Interviewer: What chemical problem does this site on the anti-sigma factor antagonist from Pseudonocardia thermophila pose?

Designer: It mixes greasy side chains with acidic ones and exposed backbone. Our binder, a nanobody, has to cover the hydrophobic patches while finding partners for the polar groups it buries. Every structure and change in binding here is computed, not measured.

Interviewer: The target sequence is: MRPSADEGNGLDGPVTGLDVRVVERPPDAVLIEVSGELDLLTVPEFAACVDRVVARRRRVVLDLDKVGFCGAAGVRELVRASAAAREAGAGLLVAGASPVVHRVVDLCGAAAALTWAE

The starting nanobody is: QVQLQESGGGLVQAGGSLRLSCAASGITISDNVMAWYRQTPGKQRERIAIINSAGYIAYVDSVKGRFTISRDDAKNTMYLQMNSLIPEDTAVYYCNLRRIGDEGTQNFWGRGTQVTVSS

A model of the two together, with the target as the first chain:
């Protein structure tokens, strides 16, 4: 029997990529919940998703609590997306992040370039 | 209505080659992440090759150097060239398209095509 959707497959080896859930948060925000892998292979589709929200002048609230892998390309994209949202007047808030995301952001020296919810 | 149609599977002797095709309709493949997966009985489906919208390609180690993923955007078709096949490559091969749209990730799957490699 074929398994259902790709949920949580990062725990079972190389079956996963990036999964995104997009939730409207009236009046002006969009929550983007991210799970799986944020790396060179998945960044372009993630970036397009964020950029569509920013183009609509909506604030981005980013939940990275379920990101199981983050590479340097993922961190560069987070910094780029944050800067792009700020430039558009929209803003991007990281509402949460997994330990691996925090670790790689710190290793890249990028924590101050992001806006964190606390 | 999105449809993915695999073709090109079959029986092949070890050391041989096969080319799998995945024709897509109802969606543009060049805007999305495309991948080949394979599955053997009793095991989880394994992603073996991926091509993203920017054209970046990656393979799992077990197929690197033997398999080549590509796409023809004009035909809206993805391919997997499989060379130097070994019995361990025997599996059902699935075409996958992942779309990250305004509501989040959607996955589309083909029905699969059997590849059997005999010694």
């Amino acid at each position: 029997m074929r398994p259902s959707a790709d949920e949580g497959n990062g725990l079972d080896g190389p079956v996963t990529g990036l999964d995104v859930r997009v939730v409207e948060r009236p009046p002006d925000a969009v929550l983007i919940e991210v799970s799986g892998e944020l790396d060179l292979l998945t960044v372009p589709e993630f970036a397009a998703c964020v950029d569509r929200v920013v183009a609509r002048r909506r604030r981005v609230v980013l939940d990275l609590d379920k990101v199981g892998f983050c590479g340097a390309a993922g961190v560069r994209e987070l910094v780029r997306a944050s800067a792009a949202a700020r430039e558009a007047g929209a803003g991007l808030l990281v509402a949460g992040a997994s330990p691996v995301v925090h670790r790689v952001v710190d290793l890249c020296g990028a924590a101050a370039a992001l806006t964190w919810a606390e | 209505q999105v449809q993915l149609q695999e073709s090109g599977g079959g029986l092949v002797q070890a050391g041989g080659s096969l080319r799998l095709s995945c024709a897509a309709s109802g969606i543009t493949i060049s805007d999305n992440v495309m991948a080949w997966y394979r599955q053997t009985p009793g095991k989880q489906r394994e992603r073996i090759a991926i091509i993203n919208s920017a054209g970046y390609i990656a393979y799992v180690d077990s197929v690197k150097g033997r398999f080549t993923i590509s796409r023809d955007d004009a035909k809206n078709t993805m391919y997997l060239q499989m060379n130097s096949l070994i019995p361990e490559d025997t599996a059902v091969y699935y075409c996958n398209l992942r779309r990250i749209g305004d509501e989040g990730t959607q996955n589309f799957w083909g029905r699969g095509t059997q590849v059997t490699v005999s010694s």

Numbering runs sequentially along each chain, not by an antibody scheme. Every substitution is made in the incumbent, the best binder so far. What do N52→S and A58→Y in CDR2 do?

Designer: The modelled interaction gets weaker, so the starting design stays. Both original residues lie against target L41, and N52 also hydrogen-bonds to its backbone. The variant has no reliable pose, and either substitution could be responsible.

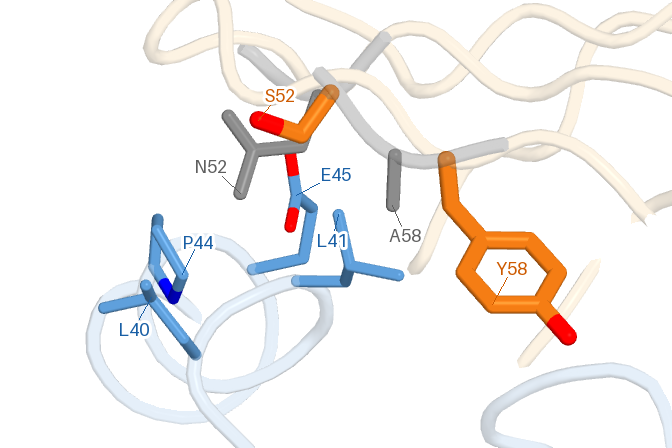
N52→S and A58→Y near target L40, L41, P44 and E45, with old side chains gray, new ones orange and target residues blue. Throughout, dashed lines are the polar contacts of just the one model drawn; the text counts only contacts that most of the models share.

Interviewer: What about Y56→W, also in CDR2?

Designer: It weakens the modelled interaction. Tyrosine rests against target L40. The larger tryptophan may fit that spot poorly, though its placement is uncertain.

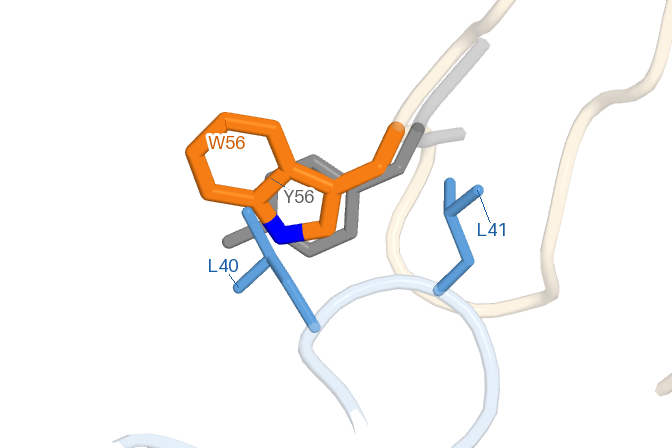
Y56→W beside target L40 and L41.

Interviewer: And T105→E with N107→Y, in CDR3?

Designer: The modelled interaction gets much weaker. Binder T105 lies against target D19 and pairs backbone to backbone with target V20, while binder N107 only grazes the surface. No dependable pose emerges, but glutamate beside the acidic D19 could cause repulsion.

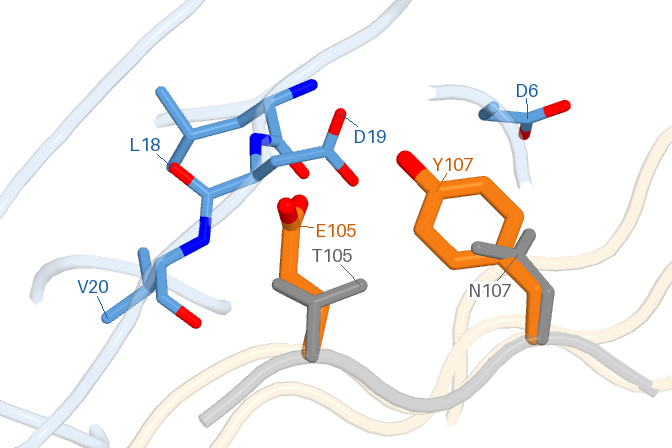
T105→E and N107→Y overlaid on the incumbent's pose, near target D6, D19 and V20.

Interviewer: How does I100→K fare?

Designer: It greatly weakens the modelled interaction. This CDR3 isoleucine nestles against target V20, E45 and C49, and its backbone hydrogen-bonds to target R52. Lysine cannot be placed reliably; its charge probably suits this largely greasy patch badly.

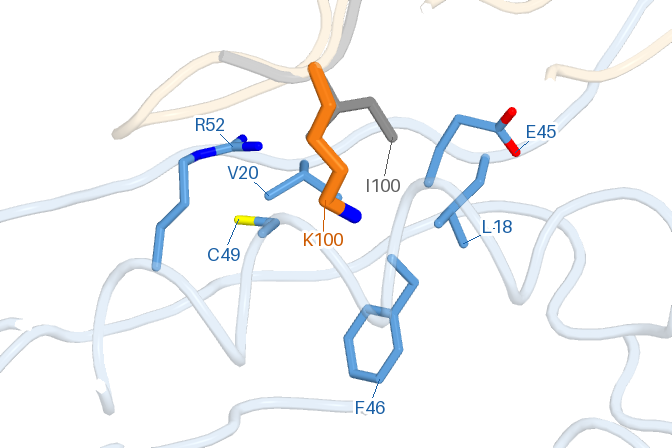
I100→K overlaid on the incumbent's pose, among target V20, E45, C49 and R52.

Interviewer: Suppose I100→K comes with N52→D?

Designer: Again the modelled interaction is much weaker, with no settled pose. Aspartate lacks the amide with which binder N52 could donate a hydrogen bond to the backbone of target L41. But I100→K already does badly alone, so the aspartate's share is unclear.

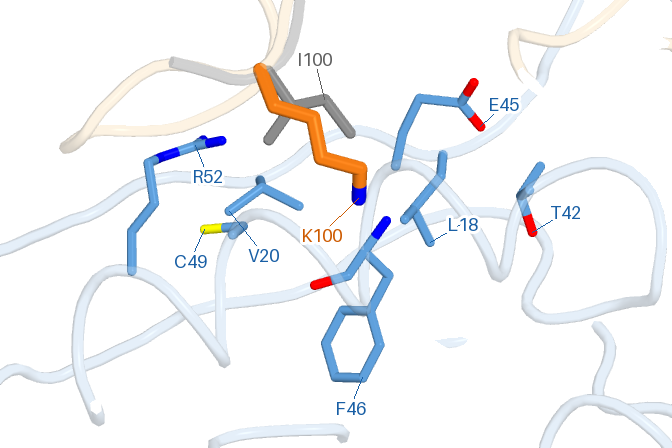
I100→K from this pair, overlaid on the incumbent's pose near target V20, E45 and C49.

Interviewer: And the opposite charge, I100→D?

Designer: That also leaves the modelled interaction far weaker, and the pose uncertain. With both charges disfavored, I infer that the patch around target V20 and C49 prefers a hydrophobic partner.

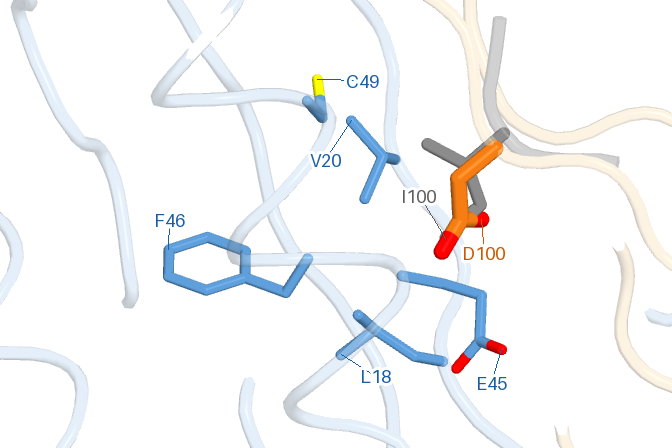
I100→D overlaid on the incumbent's pose, facing target V20, E45, F46 and C49.

Interviewer: What happens with A58→R and R98→Y?

Designer: The modelled interaction gets stronger, and this becomes the incumbent. Where alanine touched target L41, R58 reaches target D39 to form a salt bridge. In CDR3, Y98 gives up arginine's salt bridge with target D19, keeps the hydrogen bond to the backbone of target L18, and lies against target T16 and E45. Binder T105 gains a hydrogen bond to D19. Both the new charge pair and the aromatic packing could help; this trial cannot separate them.

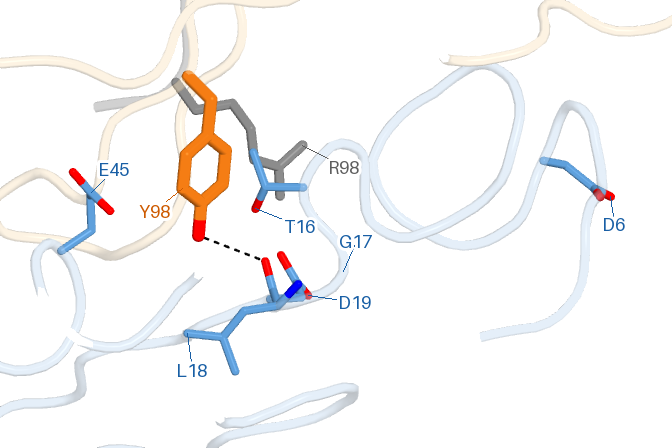
R98→Y among target T16, L18, D19 and E45.

Interviewer: On that design, what do D31→T and I57→T do?

Designer: They make the modelled interaction weaker and are dropped. Neither position, in CDR1 and CDR2 respectively, touches the target steadily before or after. Elsewhere, binder A54 loses target P44 and binder Y98 loses target E45, while binder R47 gains target V15. The effect seems indirect.

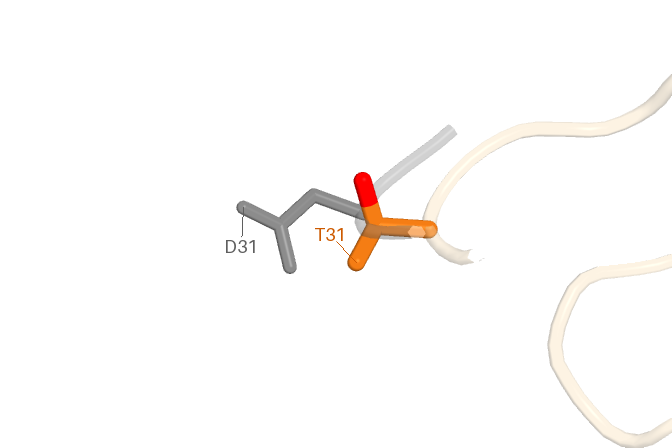
D31→T, with no target residue near enough to be drawn.

Interviewer: How about I50→L with N107→Q?

Designer: The result is a weaker modelled interaction. In CDR2, I50 touches target T16 and L41, whereas leucine touches V15 and T16. Q107 only brushes target V15, where asparagine packs in the incumbent. Binder R47 trades its hydrogen bond to the T16 backbone for contact with V15. The rearranged fit may be less snug.

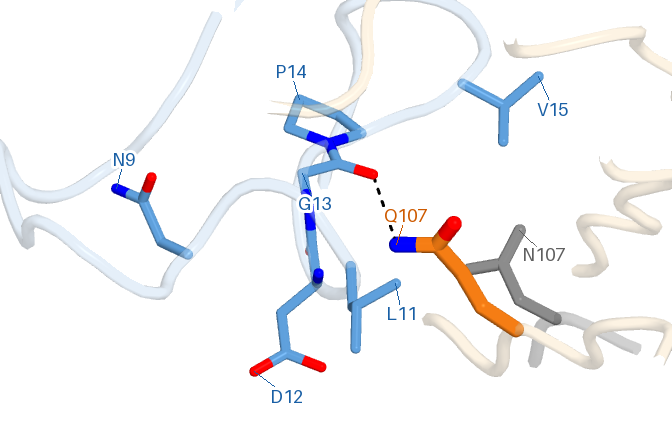
N107→Q near target D12, P14 and V15.

Interviewer: What does V33→L do in CDR1?

Designer: The modelled interaction is essentially unchanged, so the incumbent stays. Leucine meets target T16 and E45 just as valine does, although binder T105 loses its hydrogen bond to target D19. There appears to be room for either side chain.

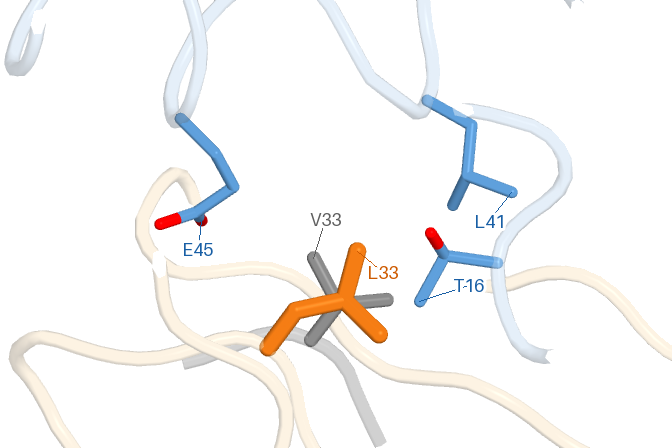
V33→L beside target T16, L41 and E45.

Interviewer: And E103→D with G104→Y, in CDR3?

Designer: The modelled interaction weakens sharply. The backbone of binder E103 pairs with that of target V22, and G104 skims the same strand. The variant's pose is unresolved. Replacing a flexible glycine with a bulky ring could disturb the pairing, though the aspartate may contribute.

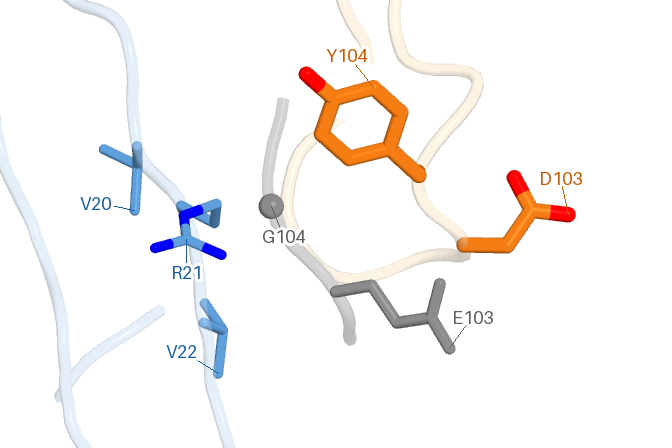
E103→D and G104→Y overlaid on the incumbent's pose, along target V20, R21 and V22.

Interviewer: What about the neighboring D102→I?

Designer: A much weaker modelled interaction follows, without a trustworthy pose. D102 forms a salt bridge with target R52 in the starting design, but only grazes target V22 and R52 in the incumbent. Such light contacts do not explain so large a loss.

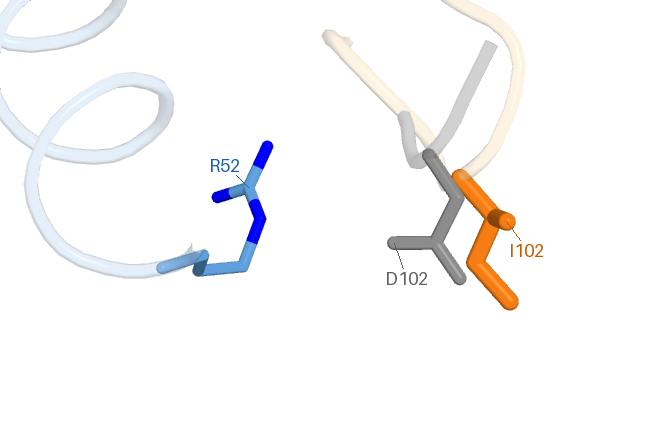
D102→I overlaid on the incumbent's pose, near target R52.

Interviewer: How do Y56→P and T105→N fare together?

Designer: They leave the modelled interaction far weaker. Y56 covers target L40 and L41, and T105 hydrogen-bonds to target D19 and V20. Proline removes the aromatic ring and constrains the backbone, while asparagine loses threonine's strand-favoring branch. Either could matter, and the new contacts are uncertain.

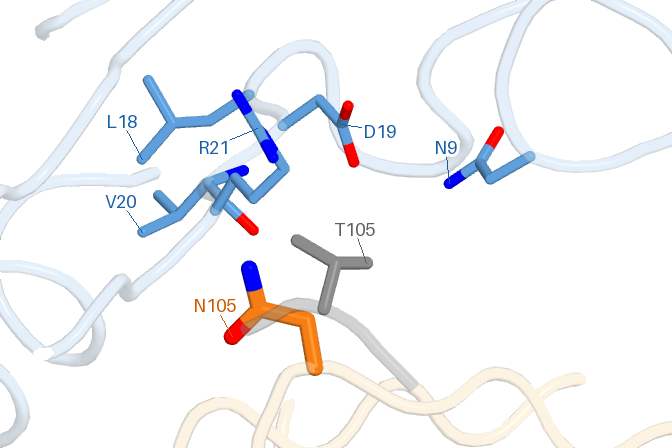
T105→N overlaid on the incumbent's pose, beside target D19, V20 and R21.

Interviewer: What does N52→S do by itself?

Designer: The modelled interaction gets much weaker. In the incumbent, N52 hydrogen-bonds to the backbone of target L40 and L41. The variant cannot be positioned with confidence, but serine is plausibly too short to bridge those groups.

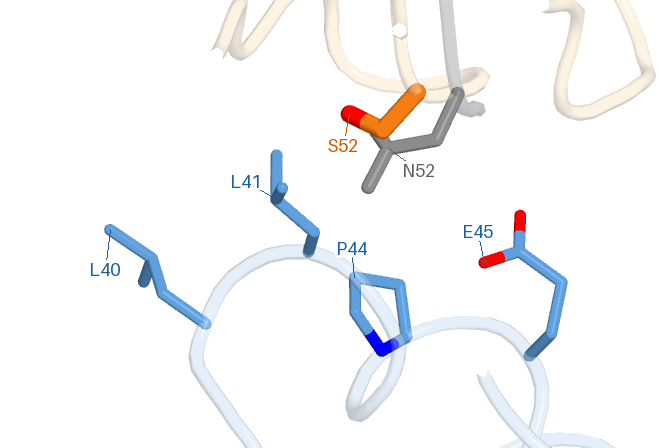
N52→S near target L40, L41, P44 and E45.

Interviewer: And D31→T combined with V33→L?

Designer: The modelled interaction grows stronger, and both are carried forward. T31 lightly touches target E45, where aspartate had no steady contact. L33 stays against E45 but leaves target T16, and binder A54 loses target P44. Removing a negative charge near E45 may help. Since V33→L alone is neutral, D31→T seems to matter, but its poor showing with I57→T suggests that context matters too.

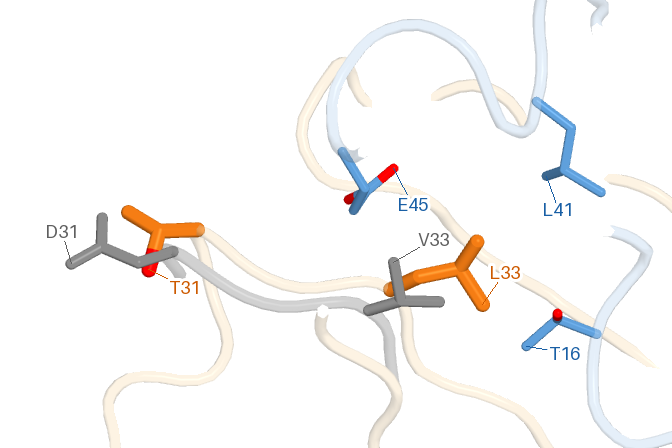
D31→T and V33→L with target T16, L41 and E45.

Interviewer: What comes of Y98→F with F108→P?

Designer: The modelled interaction becomes far weaker, with no clear pose. Y98 lies against target T16, L18 and E45 and hydrogen-bonds to the L18 backbone, so losing its hydroxyl may be costly. Binder F108 has no steady target contact, but proline there could distort CDR3.

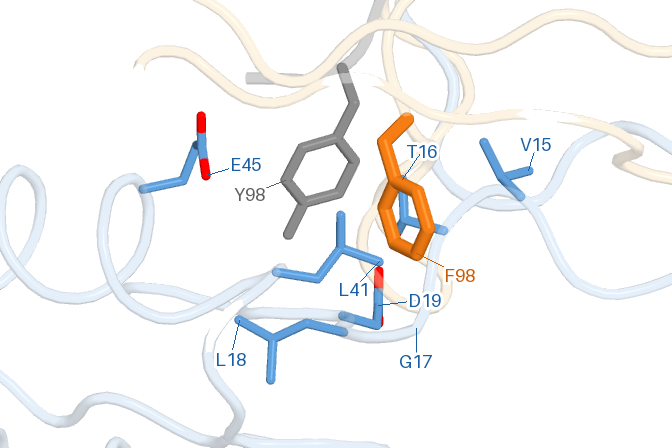
Y98→F overlaid on the incumbent's pose, among target T16, L18 and E45.

Interviewer: How about I29→F, in CDR1?

Designer: The modelled interaction gets much stronger, giving a new incumbent. Neither side chain touches the target steadily, but the neighbors change. Binder T31 now hydrogen-bonds to target E45 and rests on target A48, and the backbone of binder N32 also bonds to E45, while binder S53 lets go of it. Phenylalanine may reshape CDR1 so that it presents these groups better.

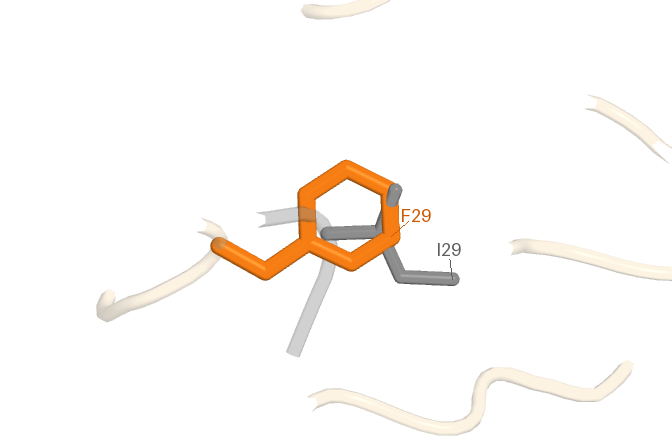
I29→F, with no target residue close enough to be shown.

Interviewer: What do T28→I and T31→L do?

Designer: They weaken the modelled interaction greatly. Position 28 has no steady target contact either way. L31 merely brushes target E45 and A48, losing threonine's hydrogen bond and packing. The missing hydroxyl is a likely cause, though this trial does not isolate it.

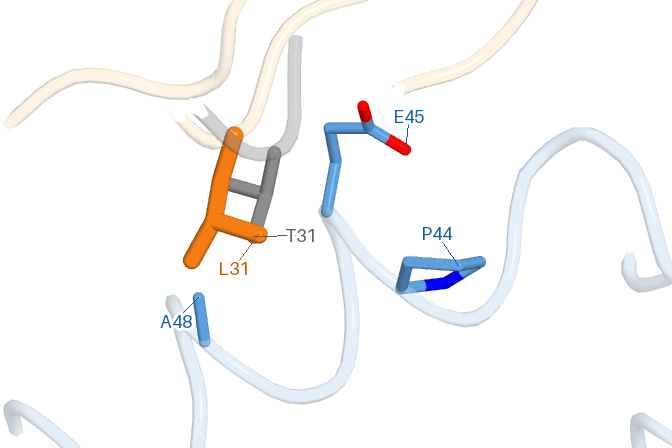
T31→L near target P44, E45 and A48.

Interviewer: And N52→D with T105→R?

Designer: The modelled interaction is much weaker, so the incumbent holds. N52 bonds to the target backbone at L40 and L41, and T105 does so at V20. There is no reliable new pose, but aspartate's side chain cannot normally donate a hydrogen bond, and arginine may fit poorly along the strand.

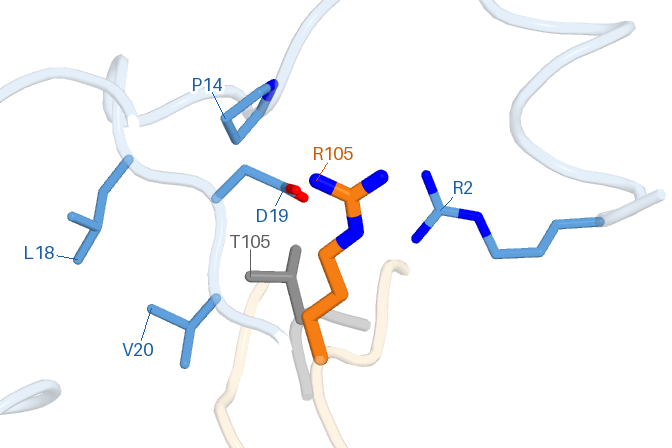
T105→R overlaid on the incumbent's pose, near target L18, D19 and V20.

Interviewer: Which design is best overall?

Designer: The one carrying I29→F, D31→T, V33→L, A58→R and R98→Y. Its modelled interaction is much stronger than the starting design's, and its interface is confidently predicted.

Its sequence is: QVQLQESGGGLVQAGGSLRLSCAASGITFSTNLMAWYRQTPGKQRERIAIINSAGYIRYVDSVKGRFTISRDDAKNTMYLQMNSLIPEDTAVYYCNLYRIGDEGTQNFWGRGTQVTVSS

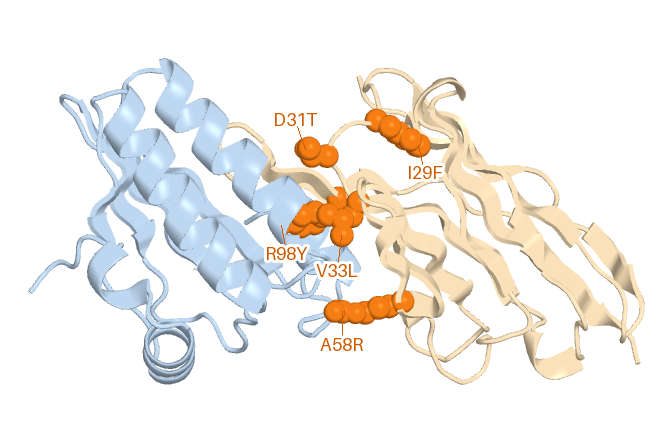
The whole final complex, with the target pale blue, the binder pale orange and side chains that differ from the start as orange spheres.

Interviewer: So what does this target want from a binder?

Designer: The predictions favor hydrophobic packing surrounded by well-placed hydrogen bonds. Binder I100 supplies a nonpolar side chain for target V20 and C49. The exposed target backbone is met by an amide at binder position 52, a tyrosine at 98, and strand pairing through E103 and T105. Binder I50 and Y56 cover target L41 and L40 respectively, and a positive R58 meets target D39. Target E45 takes hydrogen bonds from the small, polar T31 and the N32 backbone of the binder, apparently helped indirectly by F29. Binder position 33 accepts valine or leucine.

The predictions disfavor charge at binder position 100, serine at 52, tryptophan at 56 and isoleucine at 102. They also argue against replacing T105, putting leucine at 31, adding bulk at 104 or introducing proline at 56 or 108, although those warnings rest on paired substitutions.